Designing a minibinder for an acetaldehyde dehydrogenase

The target is acetaldehyde dehydrogenase from Aliiroseovarius, possibly a single domain of it.

Target sequence: MVEKVEKVVVTEAALTLLEEIRAEHGDVVFKISAGCCDGTGPMCFREADVMIGVNDIKLGDVDKAGIWAAPSIADLWKNSQMILDAGPGSGAGFSLDNGRTTHFLTRSRILHLDE

Starting binder: PPFDPEAFIAALQNGADEEELLEKAEEFLKGLDPDDVSEFYDIFNQFRAARRQNGGRLSDADKQKFATFMRNFFRRVKKKQQ

The two are predicted to dock like this:
């Protein structure tokens, strides 16, 4: 069966950034919001600092870090694979990639699911 | 009694116990759209992260920032309920 597709995958650039952050801060979790605050990309927090809302949806894991999303964001991704990537520039807000030279970002790939 | 957003913000700024605050907000949160609940927790999570970075305290600037985020959030949600 080719129907089993990883909902969330990660690039080498994002893994490199994730390993740097883990070395400094320990275990992390990602949250993609519907439009809070200043953040437009995935927010990266220390696992101990995050409270997952009762309606938040887990999209999957990347290298043992969970990725959660607001319900409408999860719904937008229902037919797409999420690719956790990283690019030049600082993260935002109190995300752990704020103040760094690279930050996390998401890309999408349409899934060809058999109904 | 109705949920009082300004009392909630003041308690948060003054270091009230987070689980106690969330318990007091429970009925209010049940009345919100799921995305609005998620946004509430996003603001709360940034508050928690900011506090840890500052030795378990919020700076005056961060206190004001999160009060603004919360007020804007509560204002938007109130408009939806009209």
């Amino acid at each position: 069966m080719v129907e089993k597709v990883e909902k969330v995958v990660v690039t080498e650039a994002a893994l490199t950034l994730l390993e740097e952050i883990r070395a400094e801060h320990g275990d992390v979790v990602f949250k993609i919001s519907a439009g809070c605050c200043d953040g437009t990309g995935p927010m990266c927090f220390r696992e101990a600092d995050v409270m997952i809302g009762v309606n938040d949806i887990k999209l999957g894991d990347v290298d043992k870090a969970g990725i959660w999303a607001a319900p409408s964001i999860a719904d937008l991704w229902k037919n797409s694979q999420m690719i956790l990537d990283a690019g030049p520039g600082s993260g935002a807000g109190f995300s752990l990639d704020n103040g760094r030279t690279t930050h996390f970002l998401t890309r999408s790939r349409i899934l060809h699911l058999d109904e | 009694p109705p949920f009082d957003p300004e009392a909630f913000i003041a308690a948060l700024q003054n270091g009230a116990d987070e689980e106690e605050l969330l318990e007091k907000a429970e009925e209010f949160l049940k009345g919100l759209d799921p995305d609005d609940v998620s946004e509430f927790y996003d603001i709360f999570n940034q508050f928690r992260a900011a506090r840890r970075q500052n030795g378990g305290r919020l700076s005056d600037a961060d206190k004001q920032k999160f009060a603004t985020f919360m007020r804007n959030f509560f204002r938007r949600v109130k408009k939806k309920q009209q």

Every structure and outcome here is a computed prediction, and nothing has been measured.

1. Q: The binder's Arg48, in helix 3, hydrogen-bonds to the backbone of target Ala48 and Asp49 and touches Met51. What does R48Y do? A: Predicted affinity falls sharply. No reliable binding arrangement emerges, perhaps because tyrosine's large, rigid ring fits poorly here.

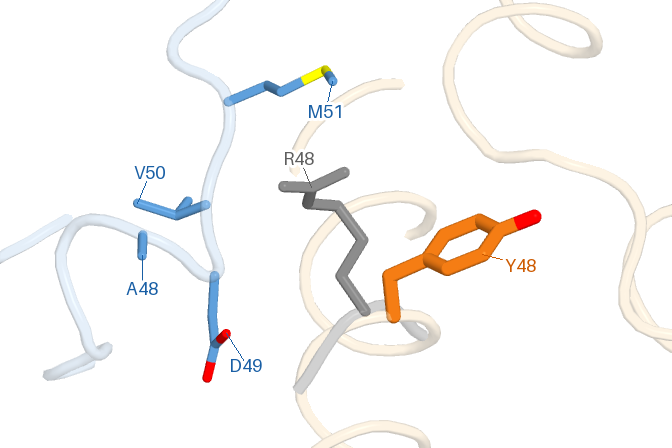
R48Y near target Ala48, Asp49 and Met51, with the old side chain gray, the new one orange and target residues blue. These views use one predicted model apiece and draw its polar contacts as dashes; the text follows the consensus of the predictions, so the two can differ.

2. Q: Binder Ser38 hydrogen-bonds to target Lys31 and Asp56, while binder Tyr41 lies against target Met51 and Gly53. What if S38Q and Y41F come with R48E? A: Computed binding goes far down. The binder's placement becomes uncertain. Glutamine may crowd the serine's site, and glutamate may repel target Asp49, but neither is tested alone.

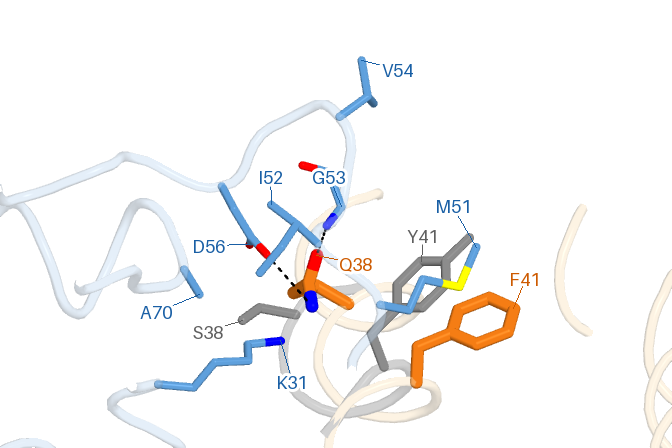
S38Q and Y41F near target Lys31, Met51, Asp56 and Ala70.

3. Q: Binder Phe44 touches target Met51, and Phe66, in helix 4, touches target Phe94. How do F44M and F66V fare? A: The modelled interface improves, and this design becomes the parent. Both smaller residues keep their partners, while binder Leu22 loses target Met51. The contacts do not explain the gain or show which mutation supplies it.

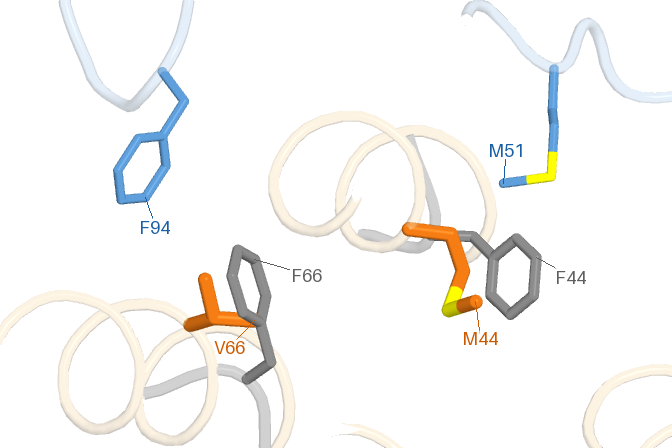
F44M and F66V with target Met51 and Phe94.

4. Q: Binder Asn45 sits against target Phe45, Val50 and Met51, hydrogen-bonding to the Met51 backbone. What follows from N45Y? A: This step is predicted to be very damaging. Tyrosine keeps those neighbors and reaches target Lys31, but the hydrogen bond disappears. A compact amide probably suits this spot better than a ring.

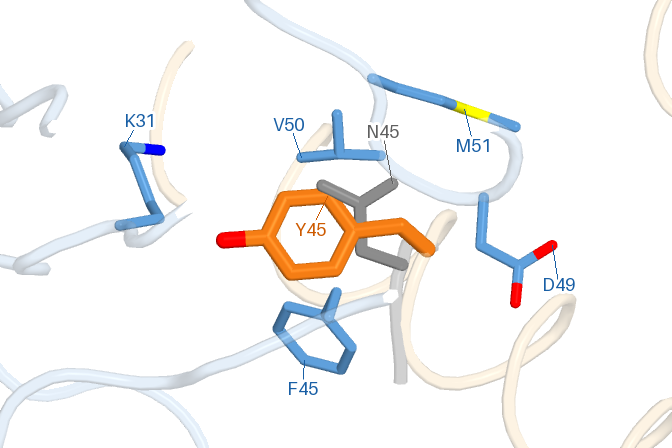
N45Y among target Lys31, Phe45, Val50 and Met51.

5. Q: Binder Asp42 forms a salt bridge with target Lys31, and binder Ile43 grazes target Cys36 and Cys37. What about D42W with I43M? A: Predicted affinity falls steeply. The model cannot place the binder with confidence. Trading the lysine's charged partner for a bulky neutral ring is a plausible cause, though I43M may contribute.

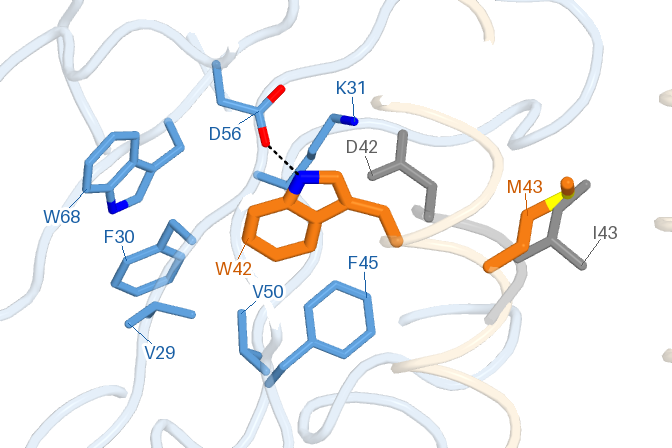
D42W and I43M near target Lys31, Phe45 and Asp56.

6. Q: Binder Asp35 hydrogen-bonds to both the side chain and backbone of target Ser72, and binder Glu39 touches target Cys36. What do D35F and E39L bring? A: The modelled interface deteriorates badly. Phe35 still meets the serine but cannot replace those bonds, a likely cost, and Leu39 has no lasting contact. Binder Lys65 gains a salt bridge with target Asp38, while Val66 loses target Phe94.

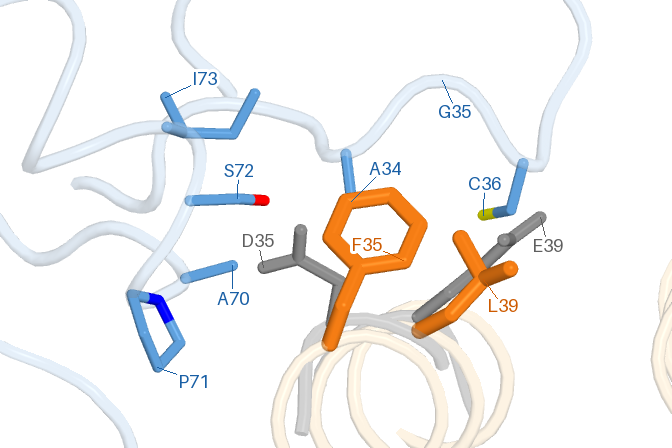
D35F and E39L near target Cys36, Pro71 and Ser72.

7. Q: Binder Ala50 touches target Phe94. What happens when A50V joins D35Y and N45D, which replace the hydrogen-bonding partners of target Ser72 and Met51? A: Computed binding drops a long way. No dependable complex is found. Disturbing both polar anchors may be responsible, although the mutations cannot be separated.

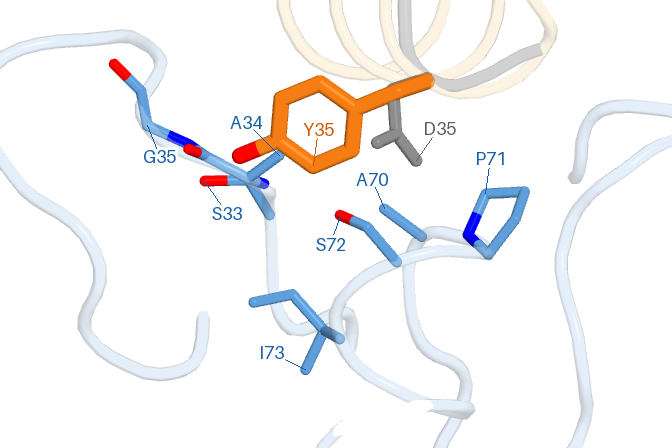
D35Y near target Ala70, Pro71 and Ser72, with the variant laid onto the parent's pose.

8. Q: Binder Glu39 rests against target Cys36, and binder Val66 against target Phe94. How does the pair E39R and V66K do? A: It is predicted to be severely damaging. The docking is too uncertain to read contacts from. Either the charge reversal or a new charge at a hydrophobic contact could be the reason.

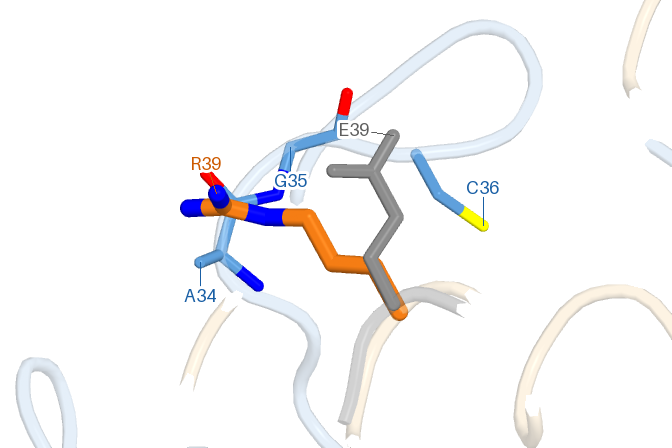
E39R near target Ala34, Gly35 and Cys36, with the variant laid onto the parent's pose.

9. Q: In helix 4, binder Phe69 lies against target Cys37 and Asp38. What is the effect of F69H? A: Predicted affinity falls. The smaller, more polar histidine holds no steady contact, binder Gln46 loses target Phe94, and binder Ala49 loses target Phe45. The phenyl ring seems to support packing beyond its own neighbors.

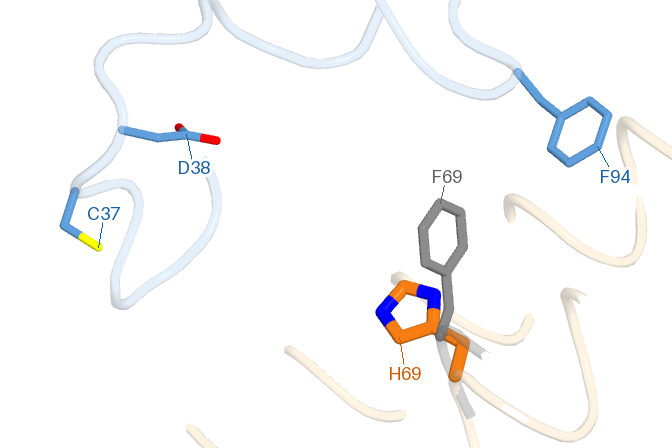
F69H near target Cys37, Asp38 and Phe94.

10. Q: Binder Met44 touches target Met51, while binder Ala50 and Val66 touch target Phe94. What comes of enlarging them with M44Y, A50M and V66I? A: Computed binding goes down heavily. Tyr44 and Met50 keep their partners, but Ile66 does not. Binder Leu22 regains target Met51, yet Ala49 loses target Phe45. The added bulk may disturb the fit.

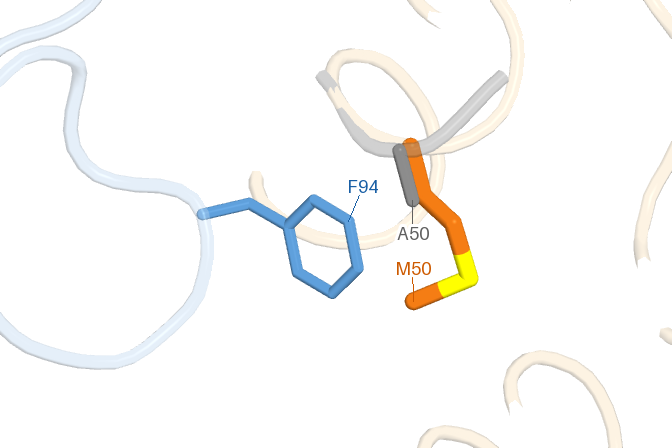
A50M beside target Phe94.

11. Q: Binder Gln46 touches target Cys37 and hydrogen-bonds to the Phe94 backbone. How does Q46H fare with D35A and V66A, which trim the residues facing target Ser72 and Phe94? A: The modelled interface deteriorates greatly. His46 stays in contact without the hydrogen bond, Ala35 only brushes target Pro71, and Ala66 loses its partner. Binder Ser38 also stops bonding to target Lys31. New packing elsewhere apparently cannot offset these losses.

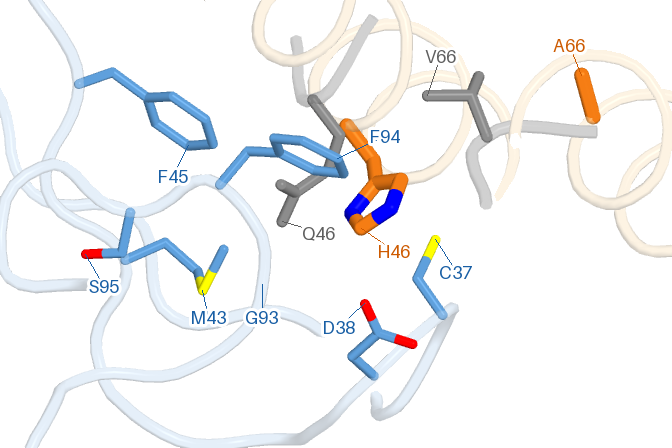
Q46H and V66A near target Cys37, Phe45 and Phe94.

12. Q: Binder Val37, in helix 3, only skims target Asn55. What does V37N do? A: Predicted affinity rises, and the mutation is carried forward. The contact remains faint, though an amide may suit this polar edge better. Binder Lys65 gains a salt bridge with target Asp38 and Val66 loses target Phe94, but both changes also appear in step 6, so the contacts give no clear explanation.

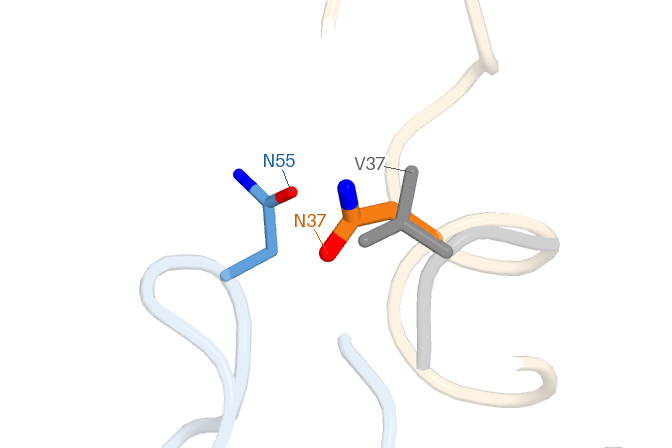
V37N beside target Asn55.

13. Q: Binder Gln46 now touches target Cys37, Phe45 and Phe94, still bonding to the Phe94 backbone, while binder Arg76 has no stable partner. What about Q46M with R76K? A: Computed binding goes down sharply. Met46 keeps only its packing against Phe94, Lys76 stays unengaged, and binder Phe69 loses target Asp38. Removing the glutamine's amide is the likelier cause.

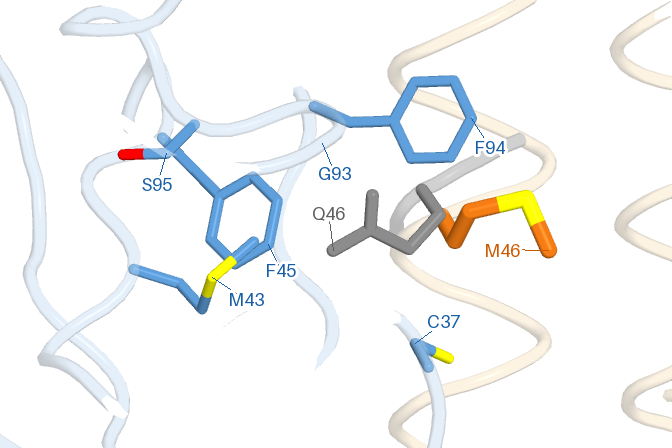
Q46M near target Cys37, Phe45 and Phe94.

14. Q: Binder Asp42 pairs with target Lys31, Met44 touches target Met51, and Arg48 bonds to the backbone of target Asp49. What do D42Y, M44I and R48H do together? A: They are predicted to be highly damaging. Tyr42 spreads over target Lys31, Ser33, Cys37 and Met43, while Ile44 and His48 hardly reach the target. The missing salt bridge is a suspect, as in step 5.

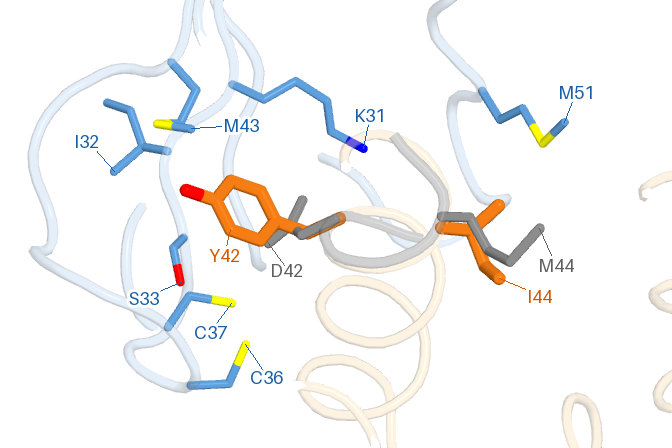
D42Y and M44I near target Lys31, Ser33, Met43 and Met51.

15. Q: Binder Asn45 bonds to target Met51, Ala50 touches target Phe94, and Phe69 meets target Cys37 and Asp38. What follows from N45R, A50P and F69L? A: Predicted affinity falls drastically. No trustworthy pose remains. Arginine may be too long for the site, proline tends to disrupt helices, and leucine lacks the ring, so any could contribute.

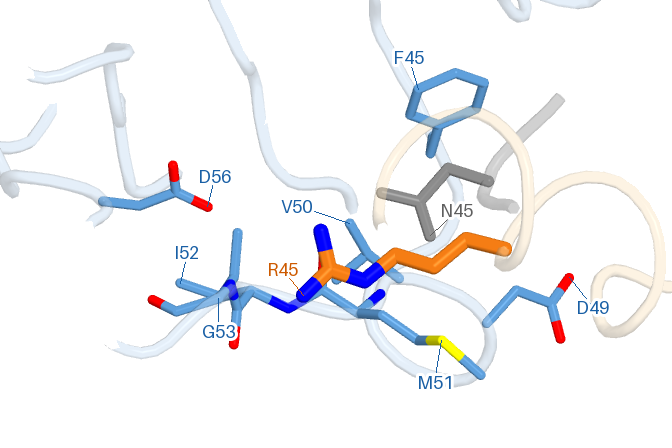
N45R near target Phe45, Val50 and Met51, with the variant laid onto the parent's pose.

16. Q: Binder Ile43 touches target Cys36, while Asn45 and Gln46 bond to the target backbone at Met51 and Phe94. How do I43M, N45H and Q46M fare? A: The modelled interface deteriorates severely. The binder's position is unresolved, plausibly because both amides are gone, although no single mutation can be blamed.

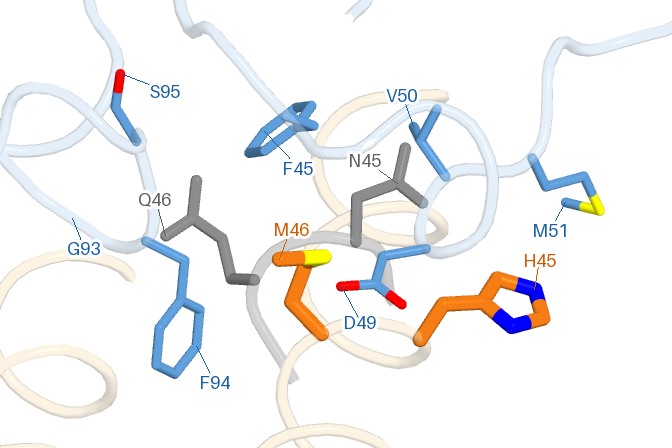
N45H and Q46M near target Phe45, Met51 and Phe94.

17. Q: Binder Phe47 has no steady target contact, Arg48 engages target Asp49 and Met51, and Gln53 grazes target Phe94. What comes of F47M, R48H and Q53R? A: Computed binding goes up, and all three are kept. The pose shifts, and Met47 and His48 make no lasting contact. Arg53 forms a salt bridge with target Asp49, despite lying against the like-charged target Arg46. Binder Asn37 gains a hydrogen bond to target Asn55, while Ser38 loses its bond to target Lys31. The new bridge may compensate for losing Arg48, but it is not tested alone.

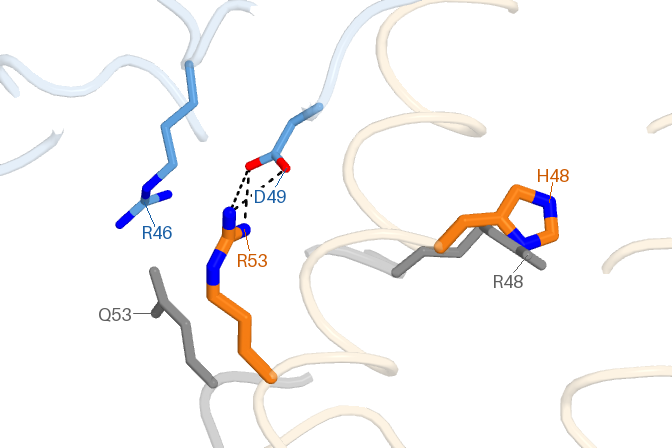
Q53R and R48H near target Arg46 and Asp49, with the old binder laid onto the new pose.

The best design carries V37N, F44M, F47M, R48H, Q53R and F66V. Its interface is confidently modelled, and its predicted binding is far better than the starting binder's.

Final binder: PPFDPEAFIAALQNGADEEELLEKAEEFLKGLDPDDNSEFYDIMNQMHAARRRNGGRLSDADKQKVATFMRNFFRRVKKKQQ

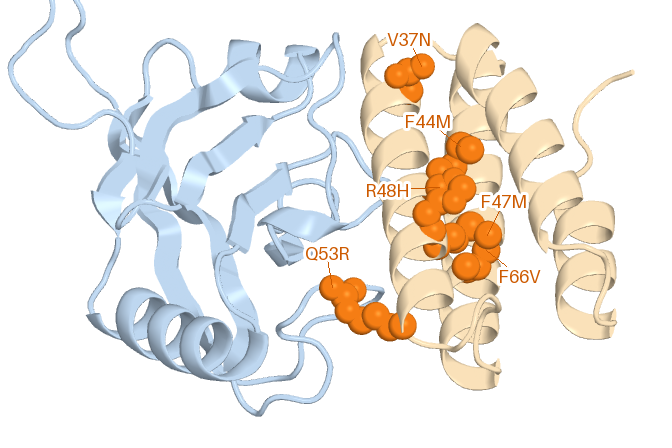
The whole final complex, with the target pale blue, the binder pale orange and side chains that differ from the start as orange spheres.

For this target, the predictions favor a largely polar face on binder helix 3. Asp35 bonds to target Ser72, Asn37 to target Asn55 and Ser38 to target Asp56, while Asp42 supplies a negative charge for target Lys31. Binder Arg52 and Arg53 offer positive charge to target Asp49. Amides are preferred at binder positions 45 and 46, beside target Met51, Phe45 and Phe94, although their original backbone hydrogen bonds do not survive in the final pose.

Hydrophobic contacts complete the modelled fit, with binder Tyr41 against target Met51 and Val66 against target Phe94. Phenylalanine is favored over histidine at binder position 69, though its contacts fade in the final pose.

The predictions argue against tyrosine at binder position 45 or 48 and, less directly because those mutations come in groups, against aromatic rings replacing Asp35 or Asp42. Extra contact area does not appear to make up for a well-placed hydrogen bond or charge.